User: The target is a Bet v I/Major latex protein domain-containing protein from Fagales.

Target sequence: MPVFGRLETEVAAKAPAYKFHEVNSKRIHETAKICPKYFQKIDLKEGEWGGEGSVTCWYFVIDGKAVMSREILEKVDNENQSVTYNVIGGVLKETYQSFKFIVQAIPKDEGSLVRWTLIYEKLNVDVPDPNAMLQFGTDVTAEIDAYLTQEELEKKTIA

Starting nanobody, numbered sequentially like the target: QVQLVESGGGMVQPGGSLRLSCAASGFTFSSYFMSWVRRAPGKGPEWVSTISGDTGGAYYADSVKGRFTISRDNAKNTLYLQMNSLKPEDTALYYCARVDFLESFSEGSLYWGQGTQVTVSS

Backbone model:
């Protein structure tokens, strides 16, 4: 029988929330440059970068394993700085009937809070909760934060 | 044409060190994650280590963690494996590998070199 589940974590970050939202929406095509430690490339298969309904393939390493995920950008909520990805193929579909990522960037007085929510339906009761993917989201967020912080310093130097 | 040429293997006593090199050509080296894989006598391939294109991500099998260090020089198109505290069970043919992703598969595949022999014995 399918088993529904939900995991959530929040990551404190130095960069402002709108910069994270830009990476997760407008700057998807730059992800391998922004976070080269984890991503080798991202391919656009249908639609436009950052467009609702667009289909992308993500090629990355998690726990030393090189894997692929095919995803639809289901929703871009600019008011709440949130994006929803629906996984339609790749490594996660081998163990999950459905799998969604919700990434929300939340403004704070200093910096931001990045919330990752995983919503999933397991293929069977023996499938573990996706804690490795949640940790991956945390690790990726830290790399994006470091990149955005350095990018801002470089803009101030040039300006 | 893609070429991966390993070198630096040899015979060494237990506790010794070796540094393997892999010269890469025929592709944009810095764009690919690179791996070391080994094959001990009579055994199947065993993943050893992987490094990201920017060198920021280095990953190791538990059996070599703390003893081996993967590195790369993107200006020279060369991958390295520093092997310290070598044990007899590290005896194997060591392959340099490029990580290839295929759209139709959930996991990446490897493009392999010819290998370099490492023998650890008294």
């Amino acid at each position: 029988m399918p088993v529904f589940g939900r995991l959530e974590t929040e990551v404190a970050a130095k960069a402002p929330a709108y910069k994270f939202h830009e990476v997760n929406s407008k700057r998807i095509h730059e992800t391998a440059k922004i976070c080269p430690k984890y991503f080798q490339k991202i391919d656009l298969k249908e639609g436009e970068w950052g467009g609702e309904g667009s289909v992308t393939c993500w090629y990355f390493v998690i726990d030393g394993k090189a894997v692929m995920s095919r995803e639809i950008l289901e929703k871009v909520d600019n008011e709440n700085q949130s994006v929803t990805y629906n996984v339609i193929g790749g490594v996660l579909k081998e163990t999950y009937q459905s799998f969604k990522f919700i990434v929300q960037a939340i403004p704070k007085d200093e910096g931001s809070l990045v919330r990752w929510t995983l919503i999933y339906e397991k293929l069977n009761v023996d499938v573990p909760d996706p804690n490795a993917m949640l940790q991956f989201g945390t690790d990726v967020t830290a790399e994006i934060d470091a990149y955005l912080t350095q990018e801002e310093l470089e803009k101030k130097t040039i300006a | 044409q893609v070429q991966l040429v390993e070198s630096g293997g040899g015979m060494v006593q237990p506790g010794g060190s070796l540094r393997l090199s892999c010269a890469a050509s025929g592709f944009t080296f810095s764009s690919y994650f690179m791996s070391w894989v080994r094959r001990a006598p009579g055994k199947g391939p065993e993943w050893v280590s992987t490094i990201s294109g920017d060198t920021g991500g280095a990953y190791y099998a538990d059996s070599v963690k703390g003893r081996f260090t993967i590195s790369r020089d993107n200006a020279k198109n060369t991958l390295y494996l520093q092997m310290n505290s070598l044990k007899p069970e590290d005896t194997a043919l060591y392959y340099c590998a490029r990580v290839d992703f295929l759209e139709s598969f959930s996991e990446g595949s490897l493009y392999w070199g010819q290998g370099t022999q490492v023998t650890v014995s008294s």

Advisor: Every structure and outcome here is a computed prediction, with no lab measurement behind it.

User: The binder's Ser52, in CDR2, rests against target Lys37. In what direction, if any, would S52Y move binding?

Advisor: Downward, by prediction, so Ser52 stays. The mutant cannot be placed reliably on the target. A tyrosine ring may be too bulky beside the Lys37 loop.

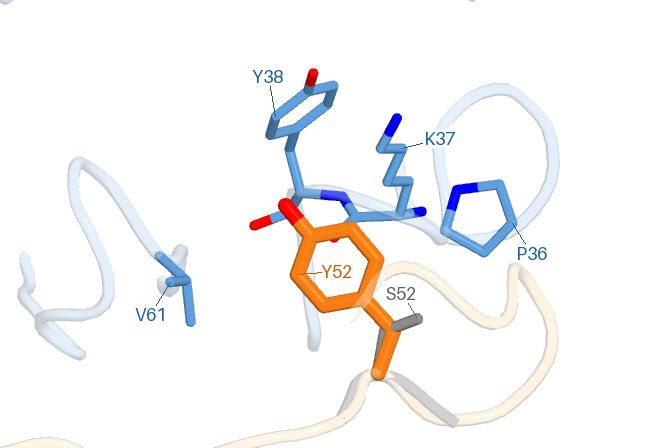
S52Y laid onto the earlier design's pose, with the old side chain gray, the new one orange, and target Pro36, Lys37, Tyr38 and Val61 blue. Only one of the repeated predictions is pictured each time, with dashes for its possible hydrogen bonds; only those that persist from model to model count as bonds in the text.

User: Gly108 in CDR3 shares a backbone hydrogen bond with target Ala66. Imagine a mutant differing only by G108A. How would its affinity compare?

Advisor: Predicted affinity is higher, making this the best design so far. Ala108 keeps the bond and also nestles against Ala66, so its methyl group probably fills a small nonpolar gap.

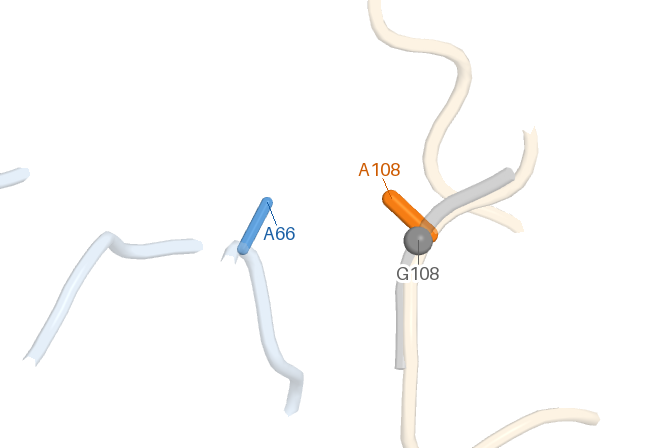
G108A beside target Ala66.

User: Phe33 in CDR1 contacts target Phe39, Gln40 and Val61, and its backbone hydrogen-bonds to Gln40. I'm tempted to drop F33L. Would I miss a better binder?

Advisor: No, drop it; predicted binding declines sharply. No dependable bound arrangement emerges. Leucine is hydrophobic too, but this patch seems to need the broad, flat ring.

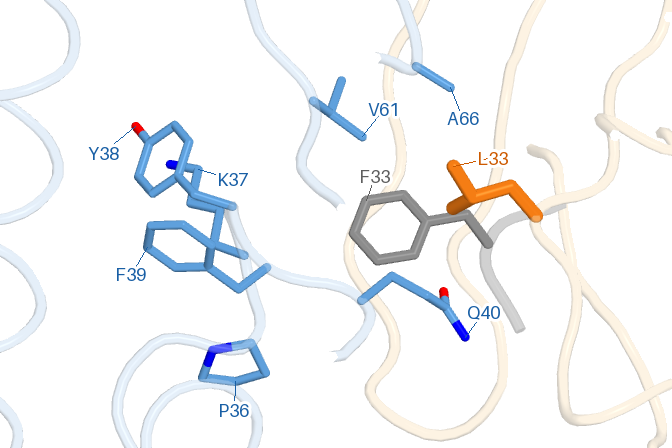
F33L with target Pro36 through Gln40, Val61 and Ala66.

User: Phe101 in CDR3 lies against target Gln40, Tyr59, Ala66 and Val67. Which way would F101W move binding?

Advisor: Downward in the prediction, so Phe101 remains. Tryptophan keeps those neighbors and adds target Phe60, so the contacts don't explain the decline. The larger ring may fit less comfortably.

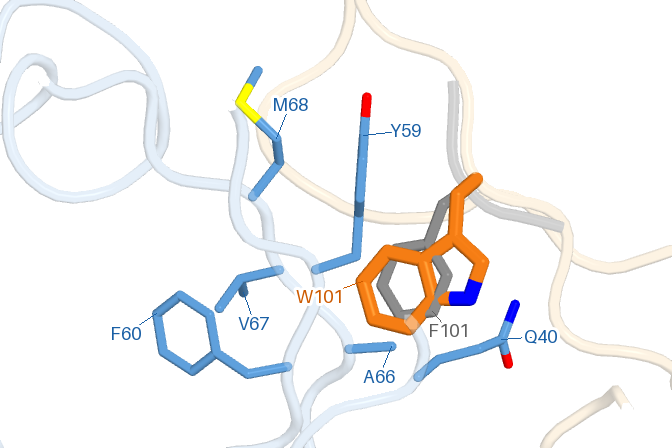
F101W among target Gln40, Tyr59, Phe60, Ala66, Val67 and Met68.

User: Gly56 in CDR2 only grazes target Lys37. How would a G56S mutant compare with the best design so far?

Advisor: Its computed affinity is higher, and the change is kept alongside Ala108. Ser56 settles against Lys37 and hydrogen-bonds to its backbone. A short polar side chain seems well sized to secure this target loop.

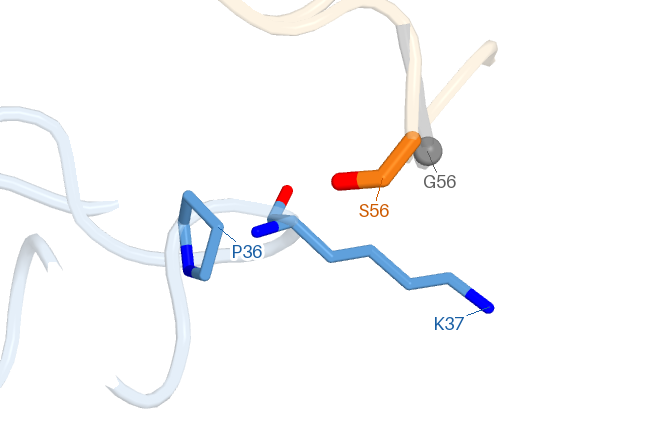
G56S beside target Pro36 and Lys37.

User: The binder's Phe33 now touches target Tyr38 as well as Phe39, Gln40 and Val61. Would skipping F33Y mean missing a better binder?

Advisor: No; binding is predicted to be far weaker, and Phe33 stays. The mutant's placement is uncertain. Tyrosine adds only a hydroxyl, which may crowd the patch or be buried without a partner.

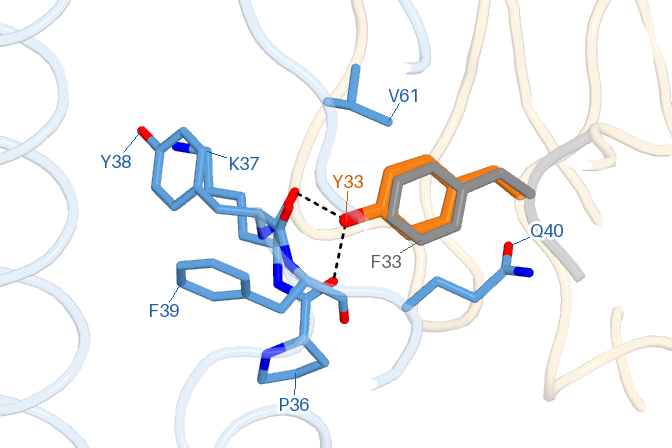
F33Y with target Pro36 through Gln40 and Val61.

User: Where would F101N take binding, given that the binder's Phe101 meets target Gln40, Tyr59, Ala66 and Val67?

Advisor: Steeply downward, as modelled, so it is set aside. No convincing complex forms. Small, polar asparagine probably cannot cover this largely nonpolar surface. With tryptophan also losing, phenylalanine looks like the best match in size and shape.

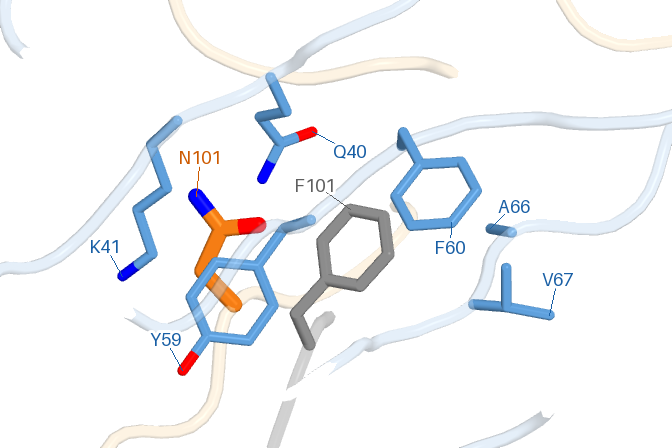
F101N laid onto the earlier design's pose, near target Gln40, Tyr59, Ala66 and Val67.

User: Gly57 in CDR2 brushes target Lys37. Imagine changing only that residue, with G57W. How would affinity compare?

Advisor: It is expected to be much lower, so Gly57 stays. The binder has no trustworthy position on the target. Tryptophan may lack room, or the loop may need a backbone shape that glycine adopts more easily.

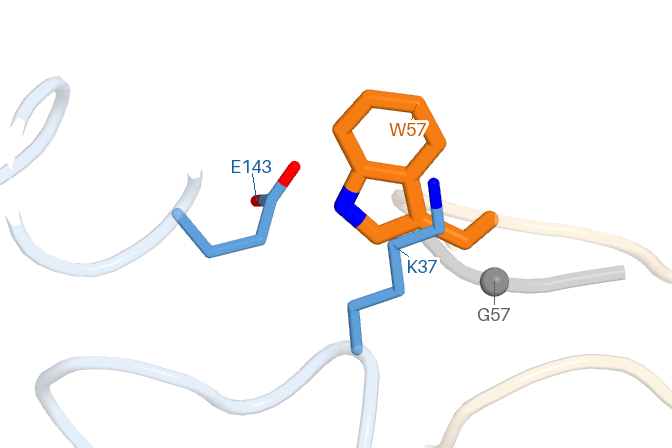
G57W with target Lys37 and Glu143.

User: The binder's Ser56 touches target Lys37 and bonds to its backbone. If I leave S56E off the panel, do I lose a better binder?

Advisor: No; predicted binding declines, and Ser56 is retained. Glutamate loses the hydrogen bond and only skims Lys37, with no salt bridge despite the opposite charges. Reaching that lysine's backbone apparently matters more than matching its charge.

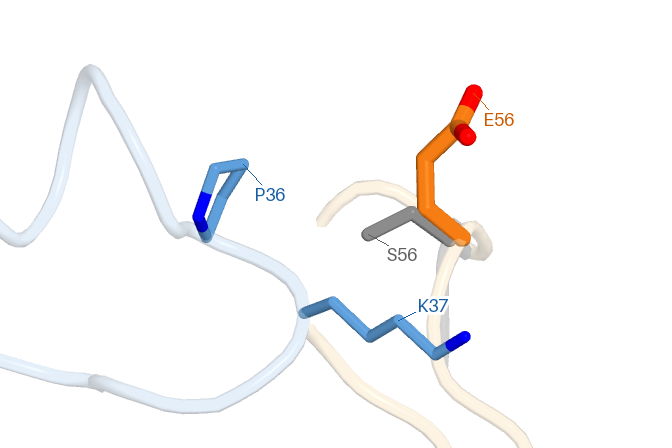
S56E beside target Pro36 and Lys37.

User: The binder's Ala108 sits against target Ala66, their backbones hydrogen-bonded. In what direction would A108F move binding?

Advisor: Downward, by prediction, so Ala108 stays. Phe108 makes no consistent contact with the target, and a salt bridge between binder Glu107 and target Lys65 disappears. The ring probably doesn't fit and displaces this stretch of CDR3.

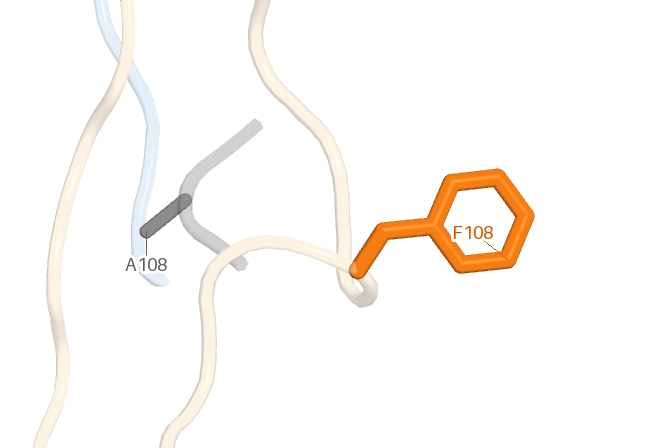
A108F with the old binder laid onto the new pose and no target residue close enough to draw.

User: Val99 in CDR3 has only glancing contact with target Gln40 and Ala66. How would an otherwise identical V99S mutant compare?

Advisor: Its modelled affinity is far lower, and Val99 remains. There is no reliable docking, which such faint contacts hardly explain. Valine may support the shape of CDR3 from within the binder.

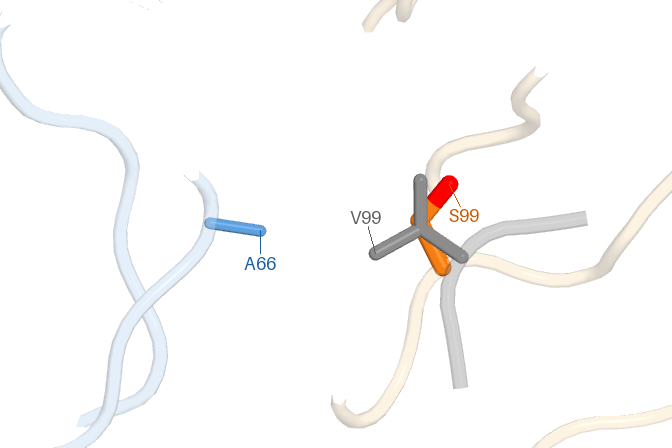
V99S beside target Ala66.

User: F101W comes up again, now with Ser56 in the binder. Phe101 still contacts target Gln40, Tyr59, Ala66 and Val67. Would dropping it cost me a better binder?

Advisor: No, drop it; predicted binding falls here too. Trp101 reaches target Phe60 and hydrogen-bonds to the Val67 backbone, while binder Glu103 gains contact with target Cys57. Extra contacts need not mean a better fit, and accommodating the larger ring may carry a cost.

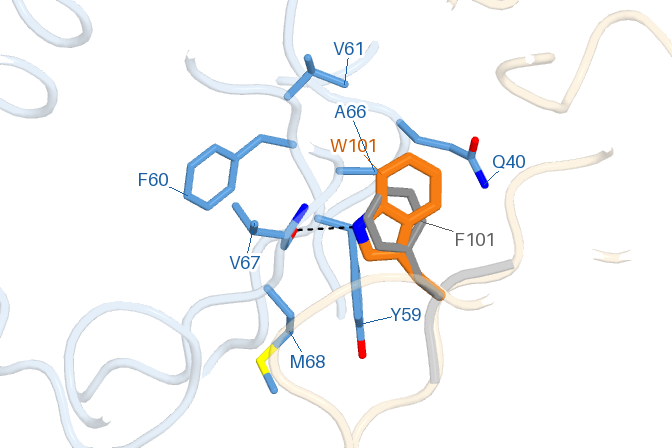
F101W among target Gln40, Tyr59, Phe60, Val61, Ala66, Val67 and Met68.

User: The binder's Gly57 still lightly touches target Lys37. Which way, if any, would G57T shift binding?

Advisor: Far downward in the prediction, so glycine is kept. No bound position can be assigned with confidence. Threonine is much smaller than tryptophan, which suggests that even modest bulk or reduced backbone freedom is costly here.

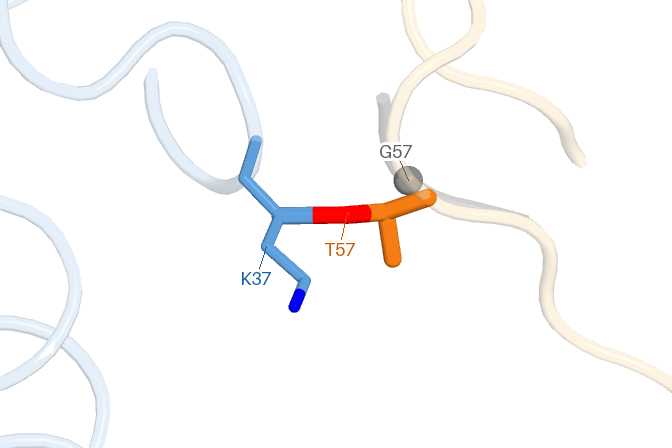
G57T beside target Lys37.

User: Glu103 in CDR3 lies against target Lys45 and forms salt bridges with it and Arg70. Suppose the only change is E103P. How would affinity compare?

Advisor: Computed affinity is much lower, so Glu103 stays. Proline loses the salt bridges and just grazes target Met68, and binder Ala108 no longer sits snugly on target Ala66. Removing the charge probably hurts, and proline's rigid backbone may also distort the loop.

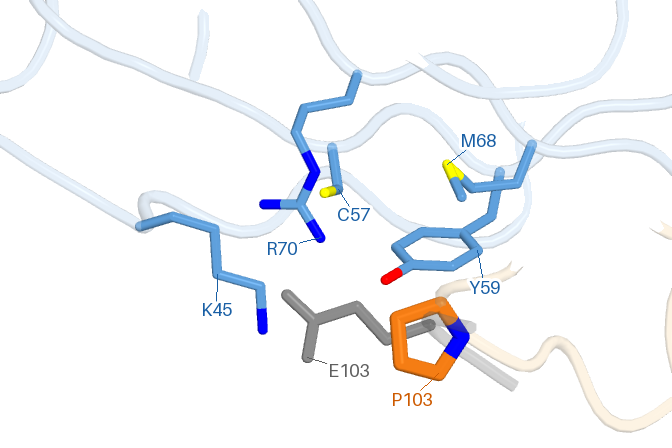
E103P with target Lys45, Cys57, Tyr59, Met68 and Arg70.

User: Leu102 in CDR3 has no lasting contact with the target. I'm tempted to drop L102S. Would I miss a better binder?

Advisor: Yes, keep it; it is predicted to bind better and becomes the best design so far. Ser102 only brushes target Tyr59 and Met68, too little to explain the gain. A smaller, polar residue may let the loop settle more favorably.

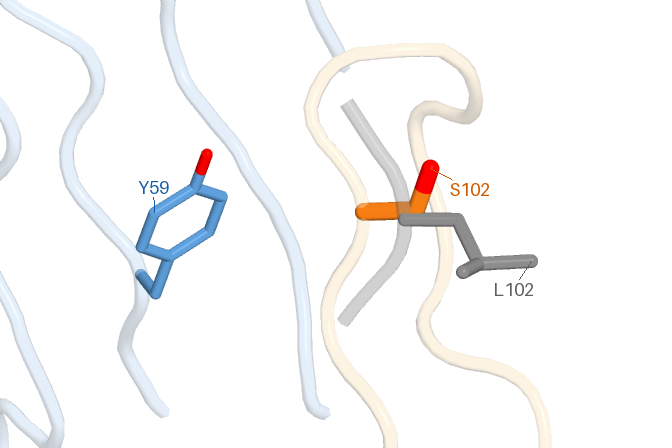
L102S beside target Tyr59.

User: What about G57A, where the binder's glycine skims target Lys37? Would binding move up, down or neither?

Advisor: Sharply down, as modelled, and Gly57 remains. Alanine sits more firmly against Lys37, and binder Glu107 gains contact with target Lys65, but binder Ser56 loses its bond to the Lys37 backbone. Since tryptophan and threonine also fare badly, the shape of CDR2 probably depends on having no side chain here.

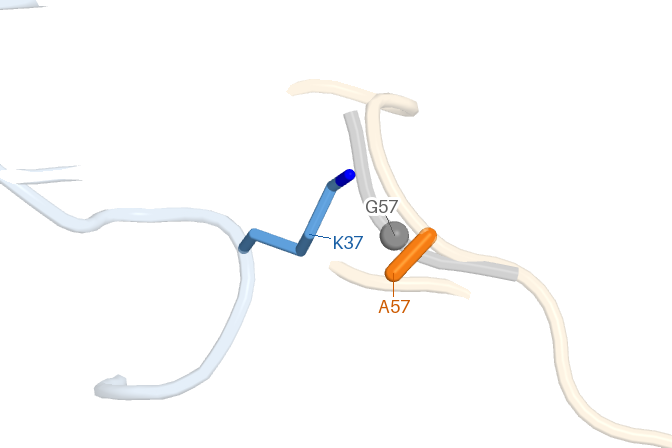
G57A beside target Lys37.

User: The binder's Ala108 has both close contact and a backbone hydrogen bond with target Ala66. How would an A108V mutant compare with the best design so far?

Advisor: Its expected affinity is far lower, so alanine stays. Valine still touches Ala66 but loses the bond. Binder Ser106 also loses its backbone bond with target Met68 and its contacts with Gly90 and Val91. There seems to be room for only a methyl group, and valine's branching next to the backbone may be especially disruptive.

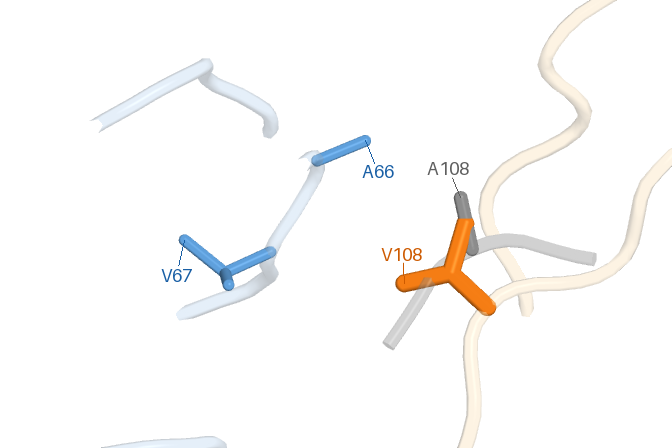
A108V beside target Ala66 and Val67.

User: Phe105 in CDR3 makes only faint contact with target Met68. Would omitting F105Q mean passing over a better binder?

Advisor: Yes; predicted binding improves, and the change is kept. Gln105 touches Met68 just as faintly, but binder Tyr59 gains contact with target Tyr38, and the backbone of binder Glu103 hydrogen-bonds to the target's own Tyr59. The benefit is probably indirect, perhaps a small adjustment in how the binder sits.

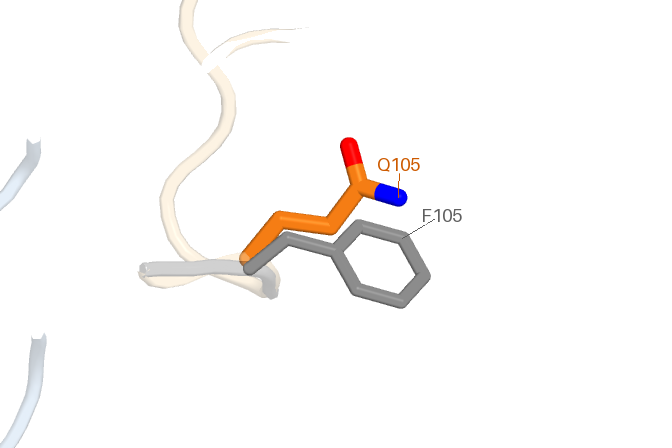
F105Q, with no target residue close enough to draw.

User: Which design ranks best overall?

Advisor: The one carrying G56S, L102S, F105Q and G108A. It ranks far above the start in predicted binding, and its interface is modelled with confidence.

Its sequence: QVQLVESGGGMVQPGGSLRLSCAASGFTFSSYFMSWVRRAPGKGPEWVSTISGDTSGAYYADSVKGRFTISRDNAKNTLYLQMNSLKPEDTALYYCARVDFSESQSEASLYWGQGTQVTVSS

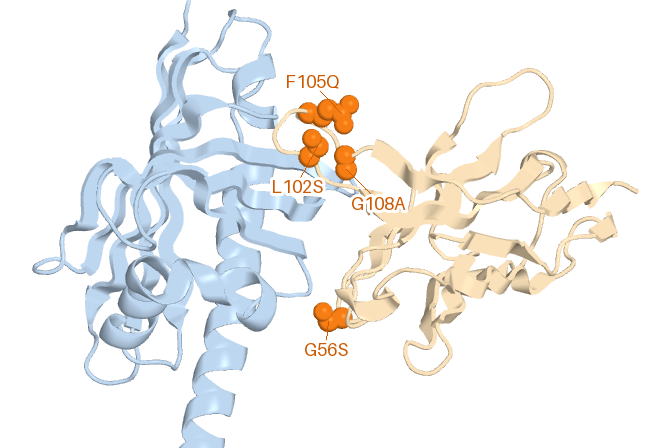
The whole final complex, with the target pale blue, the binder pale orange and the side chains that differ from the start as orange spheres.

User: What does this target want from a binder?

Advisor: The predictions favor phenylalanine at two binder positions: 33, against target Tyr38, Phe39, Gln40 and Val61, and 101, against target Gln40, Tyr59, Phe60, Ala66 and Val67. They also favor glutamate at 103, facing target Lys45 and Arg70, though the comparison with proline cannot separate charge from loop shape.

Where the binder meets the target's backbone, small residues are favored: serine at 56 bonding to target Lys37, and alanine at 108 pairing with target Ala66. At binder positions 102 and 105, which hardly reach the target, polar serine and glutamine outrank leucine and phenylalanine.

Other binder residues contribute contacts but are untested. Ser106 hydrogen-bonds to target Met68, Gly90 and Glu94, Tyr59 bonds to the target's Lys37 backbone, and Trp47 and Asp54 touch target Gly64 and Pro36, respectively.

On the binder, the predictions argue against added bulk at 52 or 108, glutamate at 56, proline at 103, and even similar-looking substitutes for Phe33 or Phe101. They also favor leaving Gly57 and Val99 alone: both touch the target only lightly, yet every replacement tried brings a large loss in predicted binding.